The one aromatic residue in this binding site is a phenylalanine on a helix, set among leucines and a valine, with lysine, arginine and glutamate side chains around them. A binder here has to cover a greasy patch and also answer the charges at its rim. The target is the YjcQ protein from Cytobacillus oceanisediminis, and the stretch used may be only one domain of it. Every structure and every outcome described here is a model's prediction; none has been measured in the laboratory, and whether any of these designs really binds is unknown.

Target sequence: MKNTTGKLKRETRRIANLTRVKKFLGEGKMNRKKLLYSILKEIEQGNEPKQSDYELDDEQWGELAELIRSEGFARNIMIQYADDTVYYVGYHSAKITMSGLEFLEENNAFTKTYKGIKEVRDWLKL

The binder is a nanobody, a single antibody domain that usually meets its target through three variable loops, CDR1 to CDR3. Residues in both proteins are numbered sequentially along the chain shown.

Starting binder sequence: EVQLVESGGGLVQAGGSLRLSCVASGITIRNHEMAWYRQPPGNERDWVATIEFIFKIYADSVKGRFTVSRDNAKNTLYLQMNSLEPEDTATYYCWDSDDDIWGQGTLVTVSS

Backbone model:
Amino acid sequence: MKNTTGKLKRETRRIANLTRVKKFLGEGKMNRKKLLYSILKEIEQGNEPKQSDYELDDEQWGELAELIRSEGFARNIMIQYADDTVYYVGYHSAKITMSGLEFLEENNAFTKTYKGIKEVRDWLKL
Amino acid sequence: EVQLVESGGGLVQAGGSLRLSCVASGITIRNHEMAWYRQPPGNERDWVATIEFIFKIYADSVKGRFTVSRDNAKNTLYLQMNSLEPEDTATYYCWDSDDDIWGQGTLVTVSS
């Protein structure tokens, strides 16, 4: 009886953790798309998305920029490195590419919910 | 050959810190879903932390004390463990979920 109670508590915790990770991974795929959409939409509109708008740390901000560049969604992203680590990312000269415009078109459903950079933190649920 | 190799384990007093490393070879782990698991003596393997893209999530028992990170240039996953407790004693495993590859494990012993 007591051993069964302890096993049940461990199994309940294990299931809860698996459920949390599964939800996290699904939300992560959606949040990746939303981050890309927001950055590219602001670039398309001639705005400069900034790190502080998204509450991302330097590592996160750098990885996001490298993804945008490697996918070819935007050009002229300023990415500066120190010892292979990204330490600065700036979009002040960035221009959206045809691939970036295609991404916006493919994800145009976000137009209904995206209210701009001032509300992006609540929209992303990071 | 594809492998993950953990290191950085050892004996540490409660309240101490350790940083575990998981070096990947034969594959590139950039943008892979990666995780840390641990197996306490005599128990089953427990989830510790997961990183996917720029997003991280932690088991409640380690939240605020442990930090997972990845250095893509070094093809290495890290687990920074702070404020260690005797209950953190376990063999720690690195897992690449995308490829379903486990490392051999590194032992962490936390003495009271």
């Amino acid at each position: 009886m007591k051993n069964t109670t302890g096993k049940l508590k461990r199994e309940t915790r294990r299931i809860a953790n698996l459920t949390r990770v599964k939800k996290f991974l699904g939300e992560g795929k959606m949040n990746r798309k939303k981050l890309l959409y927001s950055i590219l939409k602001e670039i398309e509109q001639g705005n400069e998305p900034k790190q502080s708008d998204y509450e991302l740390d330097d590592e996160q901000w750098g990885e996001l920029a490298e993804l945008i560049r490697s996918e070819g969604f935007a050009r002229n992203i300023m990415i500066q490195y120190a010892d292979d680590t990204v330490y600065y990312v700036g979009y002040h000269s960035a221009k959206i590419t045809m691939s970036g415009l295609e991404f916006l078109e493919e994800n145009n459903a976000f137009t209904k919910t995206y209210k701009g950079i001032k509300e992006v933190r609540d929209w992303l649920k990071l | 050959e594809v492998q993950l190799v953990e290191s950085g384990g050892g004996l540490v007093q409660a309240g101490g810190s350790l940083r575990l490393s998981c070096v990947a070879s034969g594959i590139t782990i950039r943008n892979h879903e990666m995780a840390w698991y641990r197996q306490p003596p005599g128990n089953e393997r427990d989830w510790v932390a997961t990183i996917e893209f720029i997003f991280k999530i932690y088991a409640d028992s380690v939240k605020g004390r442990f930090t997972v990170s990845r250095d893509n240039a070094k093809n290495t996953l890290y687990l920074q463990m702070n404020s260690l407790e005797p209950e953190d004693t376990a063999t720690y495993y690195c897992w690449d979920s995308d490829d379903d590859i486990w490392g051999q494990g590194t032992l962490v012993t936390v003495s009271s």

The phenylalanine is the target's Phe24. In the starting model, CDR2 does most of the work: binder residues Phe55 and Ile57 both lie against Phe24, while Phe53 covers the target's Leu64 and Leu67. Charged pairs surround this core. Each mutant below is compared with the current lead, which at first is this starting binder.

## Ile54Val

Ile54 sits in CDR2. It rests against the target's Leu56, Gln60 and Glu63, and its backbone hydrogen-bonds to Gln60. The replacement takes away a single carbon.

As for Ile54Val, the binder ends up binding far worse, according to the prediction. The model finds no dependable placement for the mutant, so its new contacts cannot be read. A likely reason is that the smaller valine fills the space less well. The current lead stays.

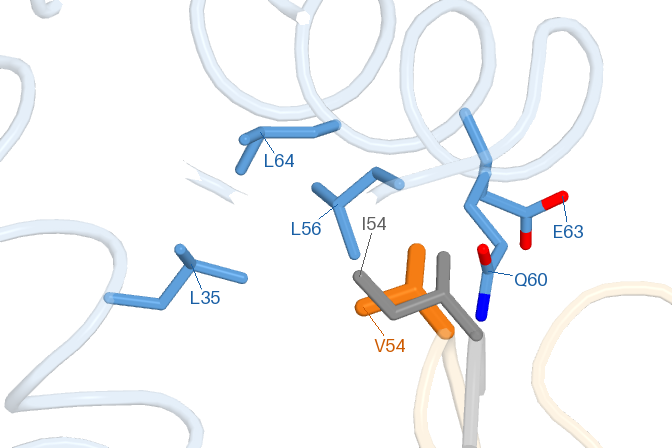
Ile54Val near target residues Leu56, Gln60 and Glu63, with the old side chain in gray, the new one in orange and the target's residues in blue. Throughout, dashed lines are the polar contacts of just the one model drawn; only those that persist from model to model count as bonds in the text.

## Ile54Leu, Phe55Tyr and Ile57Trp

Three neighbors in CDR2 change together. Ile54 has the contacts just described. Phe55 reaches the target's Phe24, Gly28, Asn31, Leu35 and Leu126, and Ile57 lies on Phe24.

Predicted affinity for this triple mutant: down, and by a wide margin. Again no trustworthy placement emerges. Tyrosine's added hydroxyl may sit poorly among greasy residues such as Leu35 and Leu126, but with three replacements at once the blame cannot be assigned. The lead is unchanged.

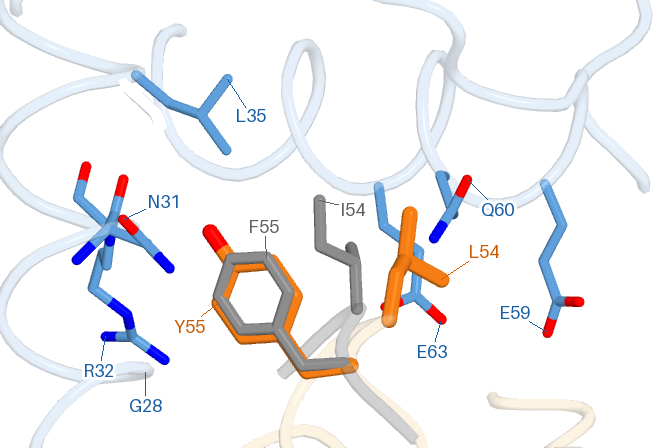
Ile54Leu and Phe55Tyr near target residues Asn31, Leu35, Gln60 and Glu63, with the mutant laid onto the earlier pose.

## Ile54Val, Lys56Ile and Ile57Ser

Here Ile54Val returns with two companions. Lys56, also in CDR2, forms a salt bridge with the target's Glu59, and Ile57 still covers Phe24.

The modelled complex suggests that this trio, versus the current lead, greatly loosens binding to the target. The placement is too uncertain to read contacts from. Ile54Val alone already carries a large predicted penalty, which may be enough to explain this one; what the other two replacements add stays unknown. The lead does not move.

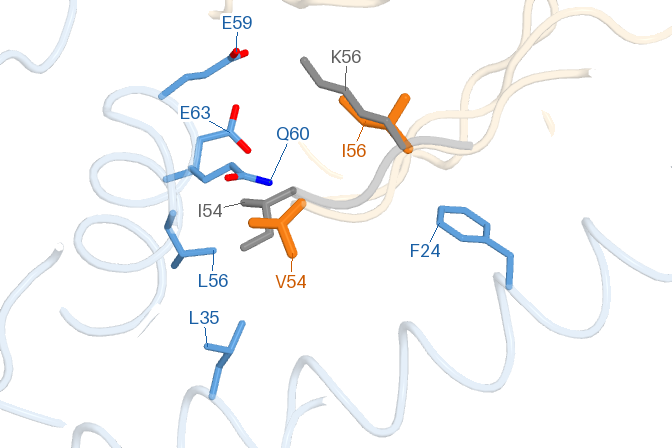
Ile54Val and Lys56Ile near target residues Leu56, Glu59, Gln60 and Glu63, with the mutant laid onto the earlier pose.

## Glu33Leu, Thr50Val and Phe55Trp

Glu33, in CDR1, lies against the target's Leu25. Thr50, at the start of CDR2, lightly grazes Val21, Phe24 and Leu25. Phe55 has its broad set of contacts from Phe24 to Leu126.

As for this combination, the binder ends up binding worse in the prediction, a plain drop rather than a collapse. Leu33 keeps Leu25, and Val50 settles on Val21 and Phe24. Trp55 gains Arg32 but no longer reaches Leu126. Elsewhere, the binder's Arg30 loses its salt bridge with Glu66, and Ala73 loses touch with Asp84. The missing salt bridge may account for part of the drop, though the three replacements cannot be separated. The lead stays.

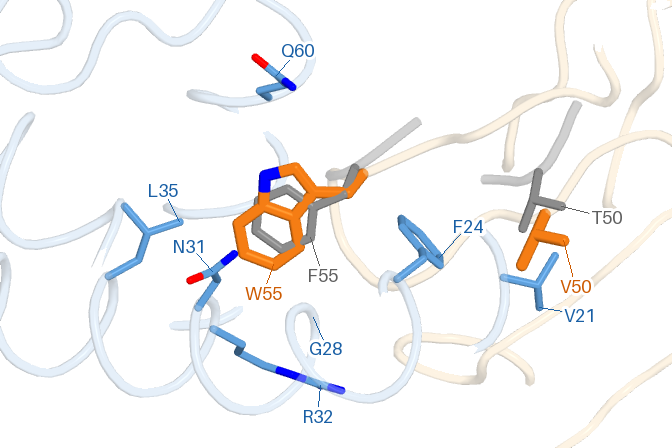
Thr50Val and Phe55Trp near target residues Val21, Phe24, Asn31, Arg32 and Leu35.

## Arg30Asn, Glu52Val and Phe53Glu

Arg30, in CDR1, forms a salt bridge with the target's Glu66. Glu52, in CDR2, lies on Leu25 and pairs with Arg32. Its neighbor Phe53 covers Arg32, Leu64 and Leu67.

Predicted affinity: sharply down. No reliable pose is available. The set removes two charged partners and puts an acid where a ring had faced leucines, a plausible cause for the group as a whole but not for any one member. The lead is kept.

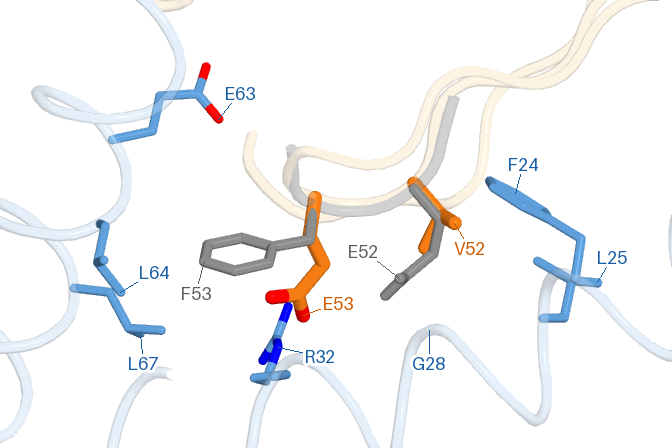
Glu52Val and Phe53Glu near target residues Leu25, Arg32, Leu64 and Leu67, with the mutant laid onto the earlier pose.

## Lys56Arg

Lys56 holds its salt bridge with the target's Glu59. The replacement keeps the positive charge on a different side chain.

The modelled complex suggests that Lys56Arg, versus the current lead, does not noticeably change binding to the target. Arg56 pairs with both Asp57 and Glu59, Phe55 now touches Arg32, and the backbone of the binder's Arg70 hydrogen-bonds to Glu59. Against that, Glu52 loses its salt bridge with Arg32. Gains and losses may simply offset each other. The mutant is not carried forward.

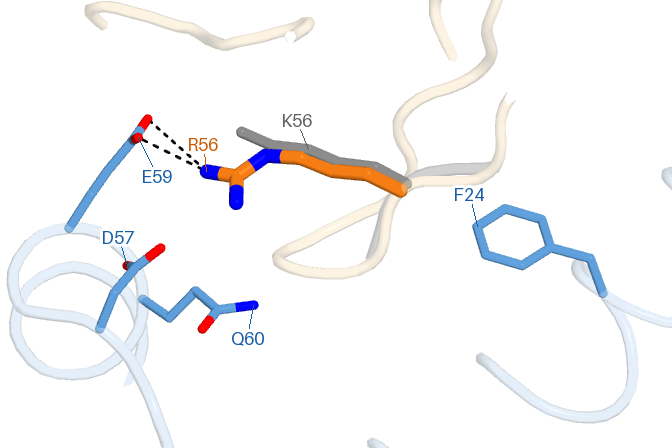
Lys56Arg near target residues Asp57 and Glu59.

## Glu33Ala

Glu33 is back, this time alone. It lies against the target's Leu25, and alanine removes both its length and its charge.

As for Glu33Ala, the binder ends up binding better, the model predicts. Ala33 only grazes Leu25, and Ala73 drops its contact with Asp84, so the contact list does not explain the gain. One inference is that an acid is poorly suited to a place beside a leucine, and removing it relieves a cost. This mutant becomes the current lead.

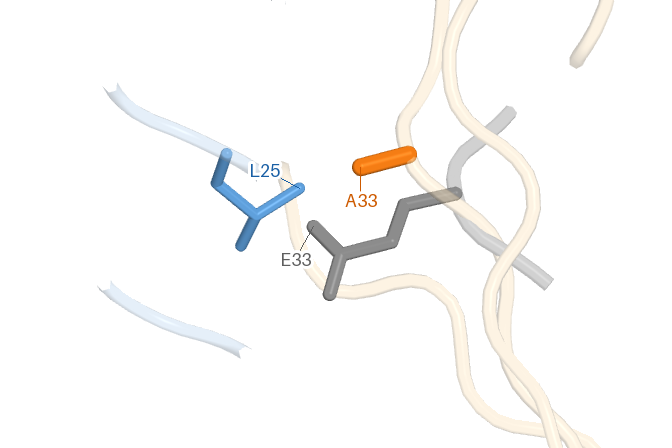
Glu33Ala near target residue Leu25.

## Ile57Thr

With Ala33 in place, Ile57 still lies on the target's Phe24. Threonine is smaller and more polar.

Predicted affinity for Ile57Thr: down, by a large step. Thr57 still touches Phe24, yet contacts elsewhere fade: Glu52 leaves Leu25, and Asn72, a framework residue, loses its hydrogen bond to Glu63. That lost bond may contribute, but it looks small beside the size of the drop. The lead remains the Glu33Ala mutant.

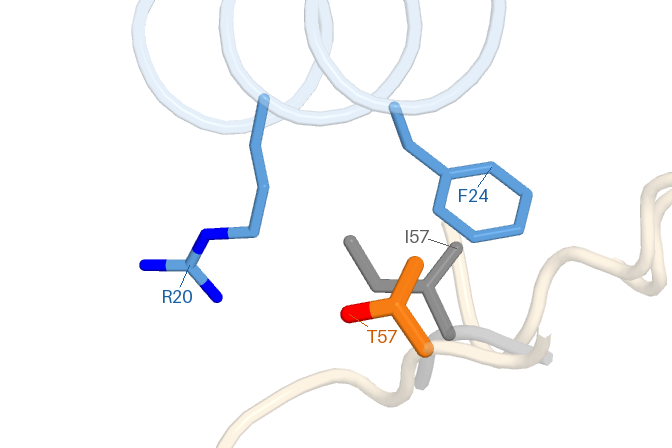
Ile57Thr near target residues Arg20 and Phe24.

## Met34Ile

Met34 belongs to CDR1 but has no steady contact with the target. The replacement exchanges one greasy side chain for another.

The modelled complex suggests that Met34Ile, versus the current lead, leaves binding about where it was. Ile34 makes no steady contact either. Around it, Arg30 gains a hydrogen bond to Ser70, Arg70 a salt bridge with Glu63, and Asp98 one with Lys29, while Glu52 loses Arg32. These shifts look favorable on balance, so the contacts do not explain the flat result. The lead stands.

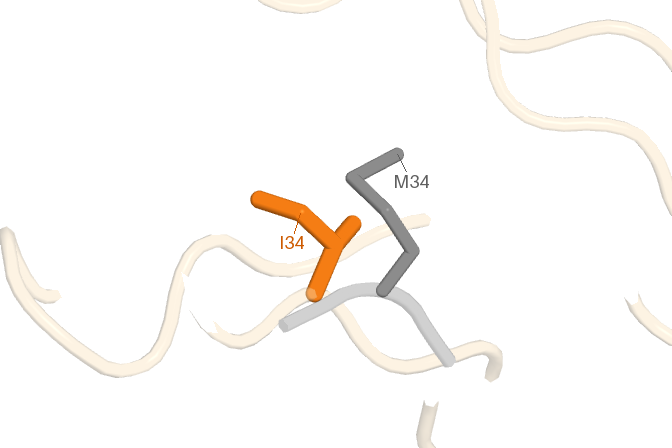
Met34Ile, with no target residue close enough to be drawn.

## His32Ala, Lys56Ile and Ile57Thr

His32, in CDR1, has no steady target contact. Lys56, which had a salt bridge in the starting model, only brushes Phe24 and Glu59 in the current lead. Ile57 lies on Phe24.

As for this trio, the binder ends up binding better in the prediction. Ala32 and Ile56 make no steady contact, and Thr57 stays on Phe24. Nearby, Arg30 now rests on Leu67, Trp47 trades Asn17 for Phe24, Thr50 trades Phe24 for Val21, and Glu52 leaves Leu25. Since Ile57Thr alone is predicted to be costly, the gain presumably depends on its companions, but nothing here shows which. All three replacements join Glu33Ala in the new current lead.

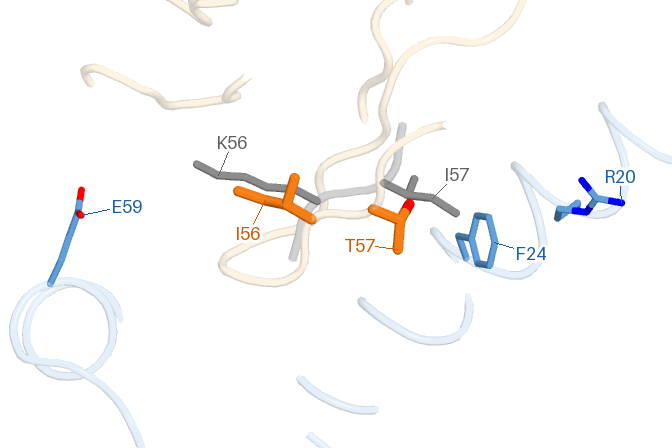
Lys56Ile and Ile57Thr near target residues Arg20, Phe24 and Glu59.

## Asn31Ser, Ala33Met and Ser97Tyr

Asn31, in CDR1, brushes the target's Arg32, Leu67 and Glu71. Ala33 now lies on Leu25, and Ser97, in CDR3, grazes the same leucine.

Predicted affinity: far down. The mutant has no dependable placement. Methionine and tyrosine are both much larger than the residues they replace, so crowding around Leu25 is a reasonable suspicion, though not a proven one. The lead stays.

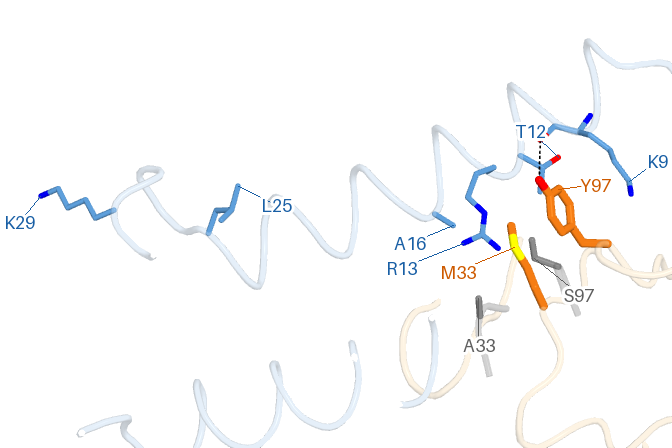
Ala33Met and Ser97Tyr near target residues Arg13, Ala16, Leu25 and Lys29.

## Ile54Val in the new lead

The same single replacement is tried in a changed background, where Ile54 touches the target's Gln60 and Glu63.

The modelled complex suggests that Ile54Val, versus the current lead, loosens binding to the target, this time by a plain rather than a large amount. Val54 keeps both contacts, and its backbone even hydrogen-bonds to Gln60. The contact list therefore does not show the loss; poorer filling by the smaller side chain remains the simplest inference. The lead is unchanged.

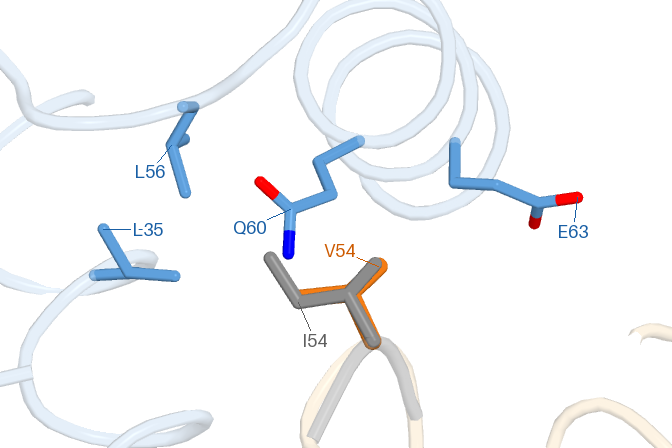
Ile54Val in the new background, near target residues Leu56, Gln60 and Glu63.

## Arg30Tyr, Glu52Leu and Asp98Trp

Arg30 now pairs with Glu63 and Glu66 and rests on Leu67. Glu52 touches Gly28 and Lys29, hydrogen-bonds through its side chain to the backbone of Lys29, and pairs with Arg32. Asp98, in CDR3, forms a salt bridge with Lys29.

As for these three together, the binder ends up binding far worse, by the model's estimate. The new pose cannot be trusted in detail. All three replacements discard a charge that has an opposite partner on the target, which probably matters, though their shares are unknown. The lead holds.

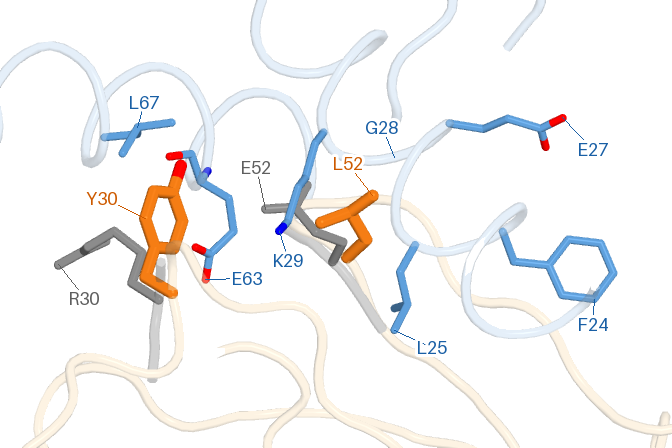
Arg30Tyr and Glu52Leu near target residues Gly28, Lys29, Glu63 and Leu67, with the mutant laid onto the earlier pose.

## Glu52Trp, Ile54Leu and Trp95Ser

Glu52 and Ile54 have the contacts given above. Trp95, in CDR3, brushes the target's Leu18, Val21, Lys22 and Leu25.

Predicted affinity: down by a wide margin. The binder sits differently on the target. Trp52 lies on Phe24, Arg32, Leu36, Leu64 and Leu67, Leu54 merely grazes Glu71, and Ser95 has no steady contact. Tryptophan finds plenty of surface but cannot replace the acid's salt bridge, which may be part of the problem. The lead stays.

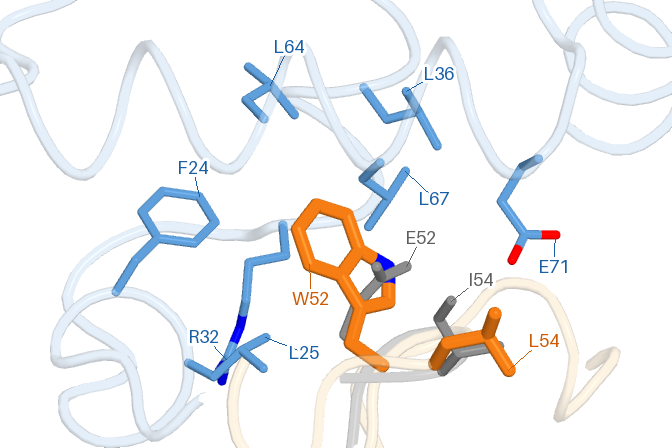
Glu52Trp and Ile54Leu near target residues Phe24, Arg32, Leu64, Leu67 and Glu71, with the old binder laid onto the new pose.

## Thr50Ile

Thr50 lies on the target's Val21 and Leu25. Isoleucine is larger and greasier.

The modelled complex suggests that Thr50Ile, versus the current lead, makes little difference to binding. Ile50 touches Val21, Phe24 and Leu25. Phe55 gains Phe24, Trp95 settles on Val21 and Leu25, and Trp47 lets go of Phe24. Greasy contact increases without a predicted benefit, and the contacts do not say why. The mutant is not adopted.

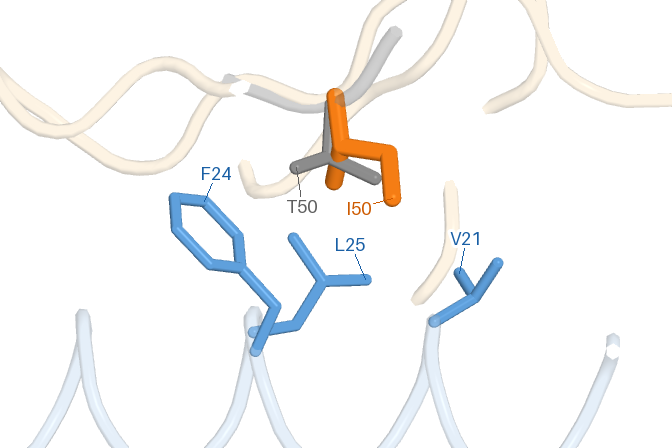
Thr50Ile near target residues Val21, Phe24 and Leu25.

## Glu52Leu, Phe53Ile and Phe55Val

Glu52 holds Lys29 and Arg32. Phe53 covers Arg32, Glu63, Leu64 and Leu67, and Phe55 reaches Gly28, Asn31, Arg32, Leu35 and Leu126.

As for this set, the binder ends up binding far worse in the prediction, with no dependable pose. Isoleucine and valine are smaller than the rings they replace and probably cover less surface, but the loss of Glu52's charge is mixed in. The lead stays.

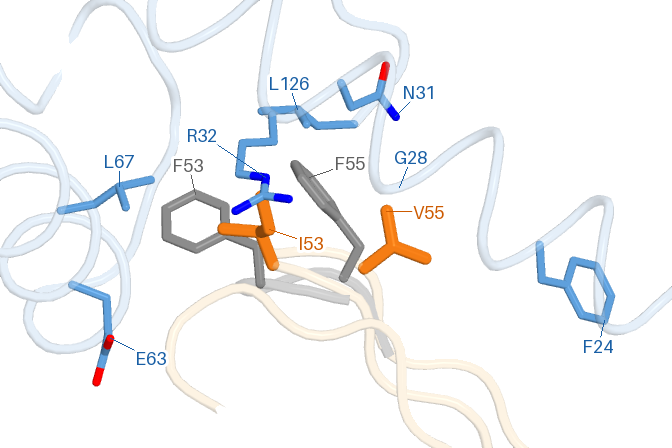
Phe53Ile and Phe55Val near target residues Asn31, Arg32, Glu63, Leu67 and Leu126, with the mutant laid onto the earlier pose.

## Thr50Leu, Ile51Asn and Glu52Arg

Thr50 lies on Val21 and Leu25, Ile51 brushes Leu25, and Glu52 keeps its contacts with Lys29 and Arg32.

Predicted affinity: strongly down, again without a reliable placement. Arginine at position 52 would bring positive charge toward the target's Lys29 and Arg32, so repulsion is a fair guess, though the other two replacements may contribute. The lead is not displaced.

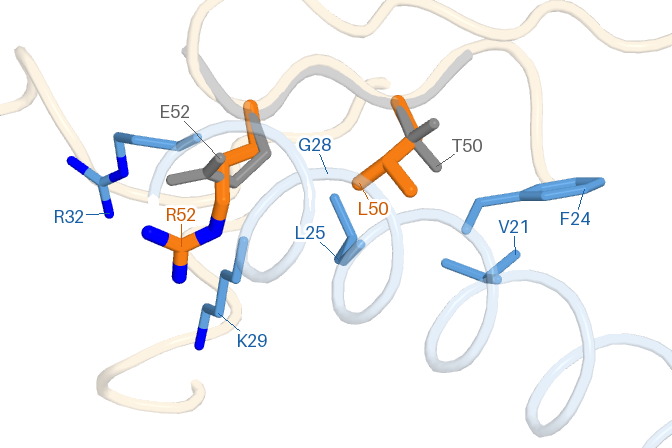
Thr50Leu and Glu52Arg near target residues Val21, Leu25, Lys29 and Arg32, with the mutant laid onto the earlier pose.

## The best design

The overall best is the starting binder with His32Ala, Glu33Ala, Lys56Ile and Ile57Thr. It is predicted to bind far better than the start, and its modelled interface is confident.

Final binder sequence: EVQLVESGGGLVQAGGSLRLSCVASGITIRNAAMAWYRQPPGNERDWVATIEFIFITYADSVKGRFTVSRDNAKNTLYLQMNSLEPEDTATYYCWDSDDDIWGQGTLVTVSS

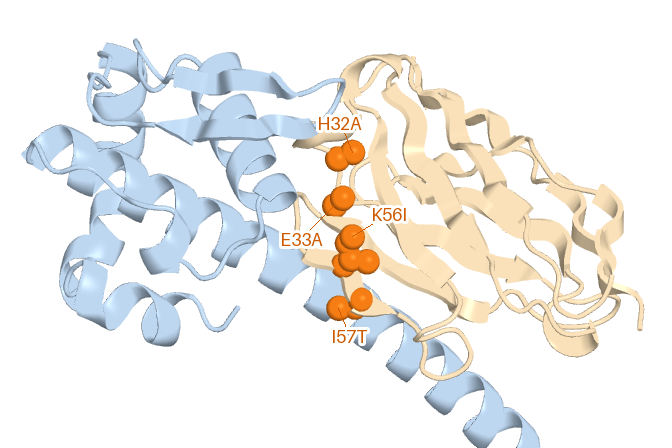
The whole final complex, with the target in pale blue, the binder in pale orange, and the side chains at positions 32, 33, 56 and 57, which differ from the start, as orange spheres.

## What this target wants from a binder

The predictions favor a greasy center held by matched charges. At position 54, isoleucine is the best supported choice: valine alone is predicted to be worse in two backgrounds, and leucine appears only in losing groups. Phenylalanine at 53 and 55 covers the leucines and the helix around Phe24. Every alternative tried there loses, but always in company, so the case is strong rather than settled.

Around that center, the predictions favor an acid at 52 facing Lys29 and Arg32, a base at 30 facing Glu63 and Glu66, and an acid at 98 facing Lys29. These too were replaced only within groups. Position 33, beside Leu25, favors small, uncharged alanine over glutamate; leucine and methionine appear there only in losing groups.

Some positions are more forgiving. Threonine or isoleucine at 50, and methionine or isoleucine at 34, come out about even. Position 56 accepts lysine or arginine equally, and isoleucine is part of a winning trio, so a charge there seems dispensable. Threonine at 57 depends on context: costly alone, yet part of that same trio.

The things to avoid, as the predictions have it, are trimming Ile54, giving up the charges that face opposite charges, and placing positive charge near Lys29 and Arg32. Added contact is no guarantee either, since several mutants gain contacts without any predicted gain in binding.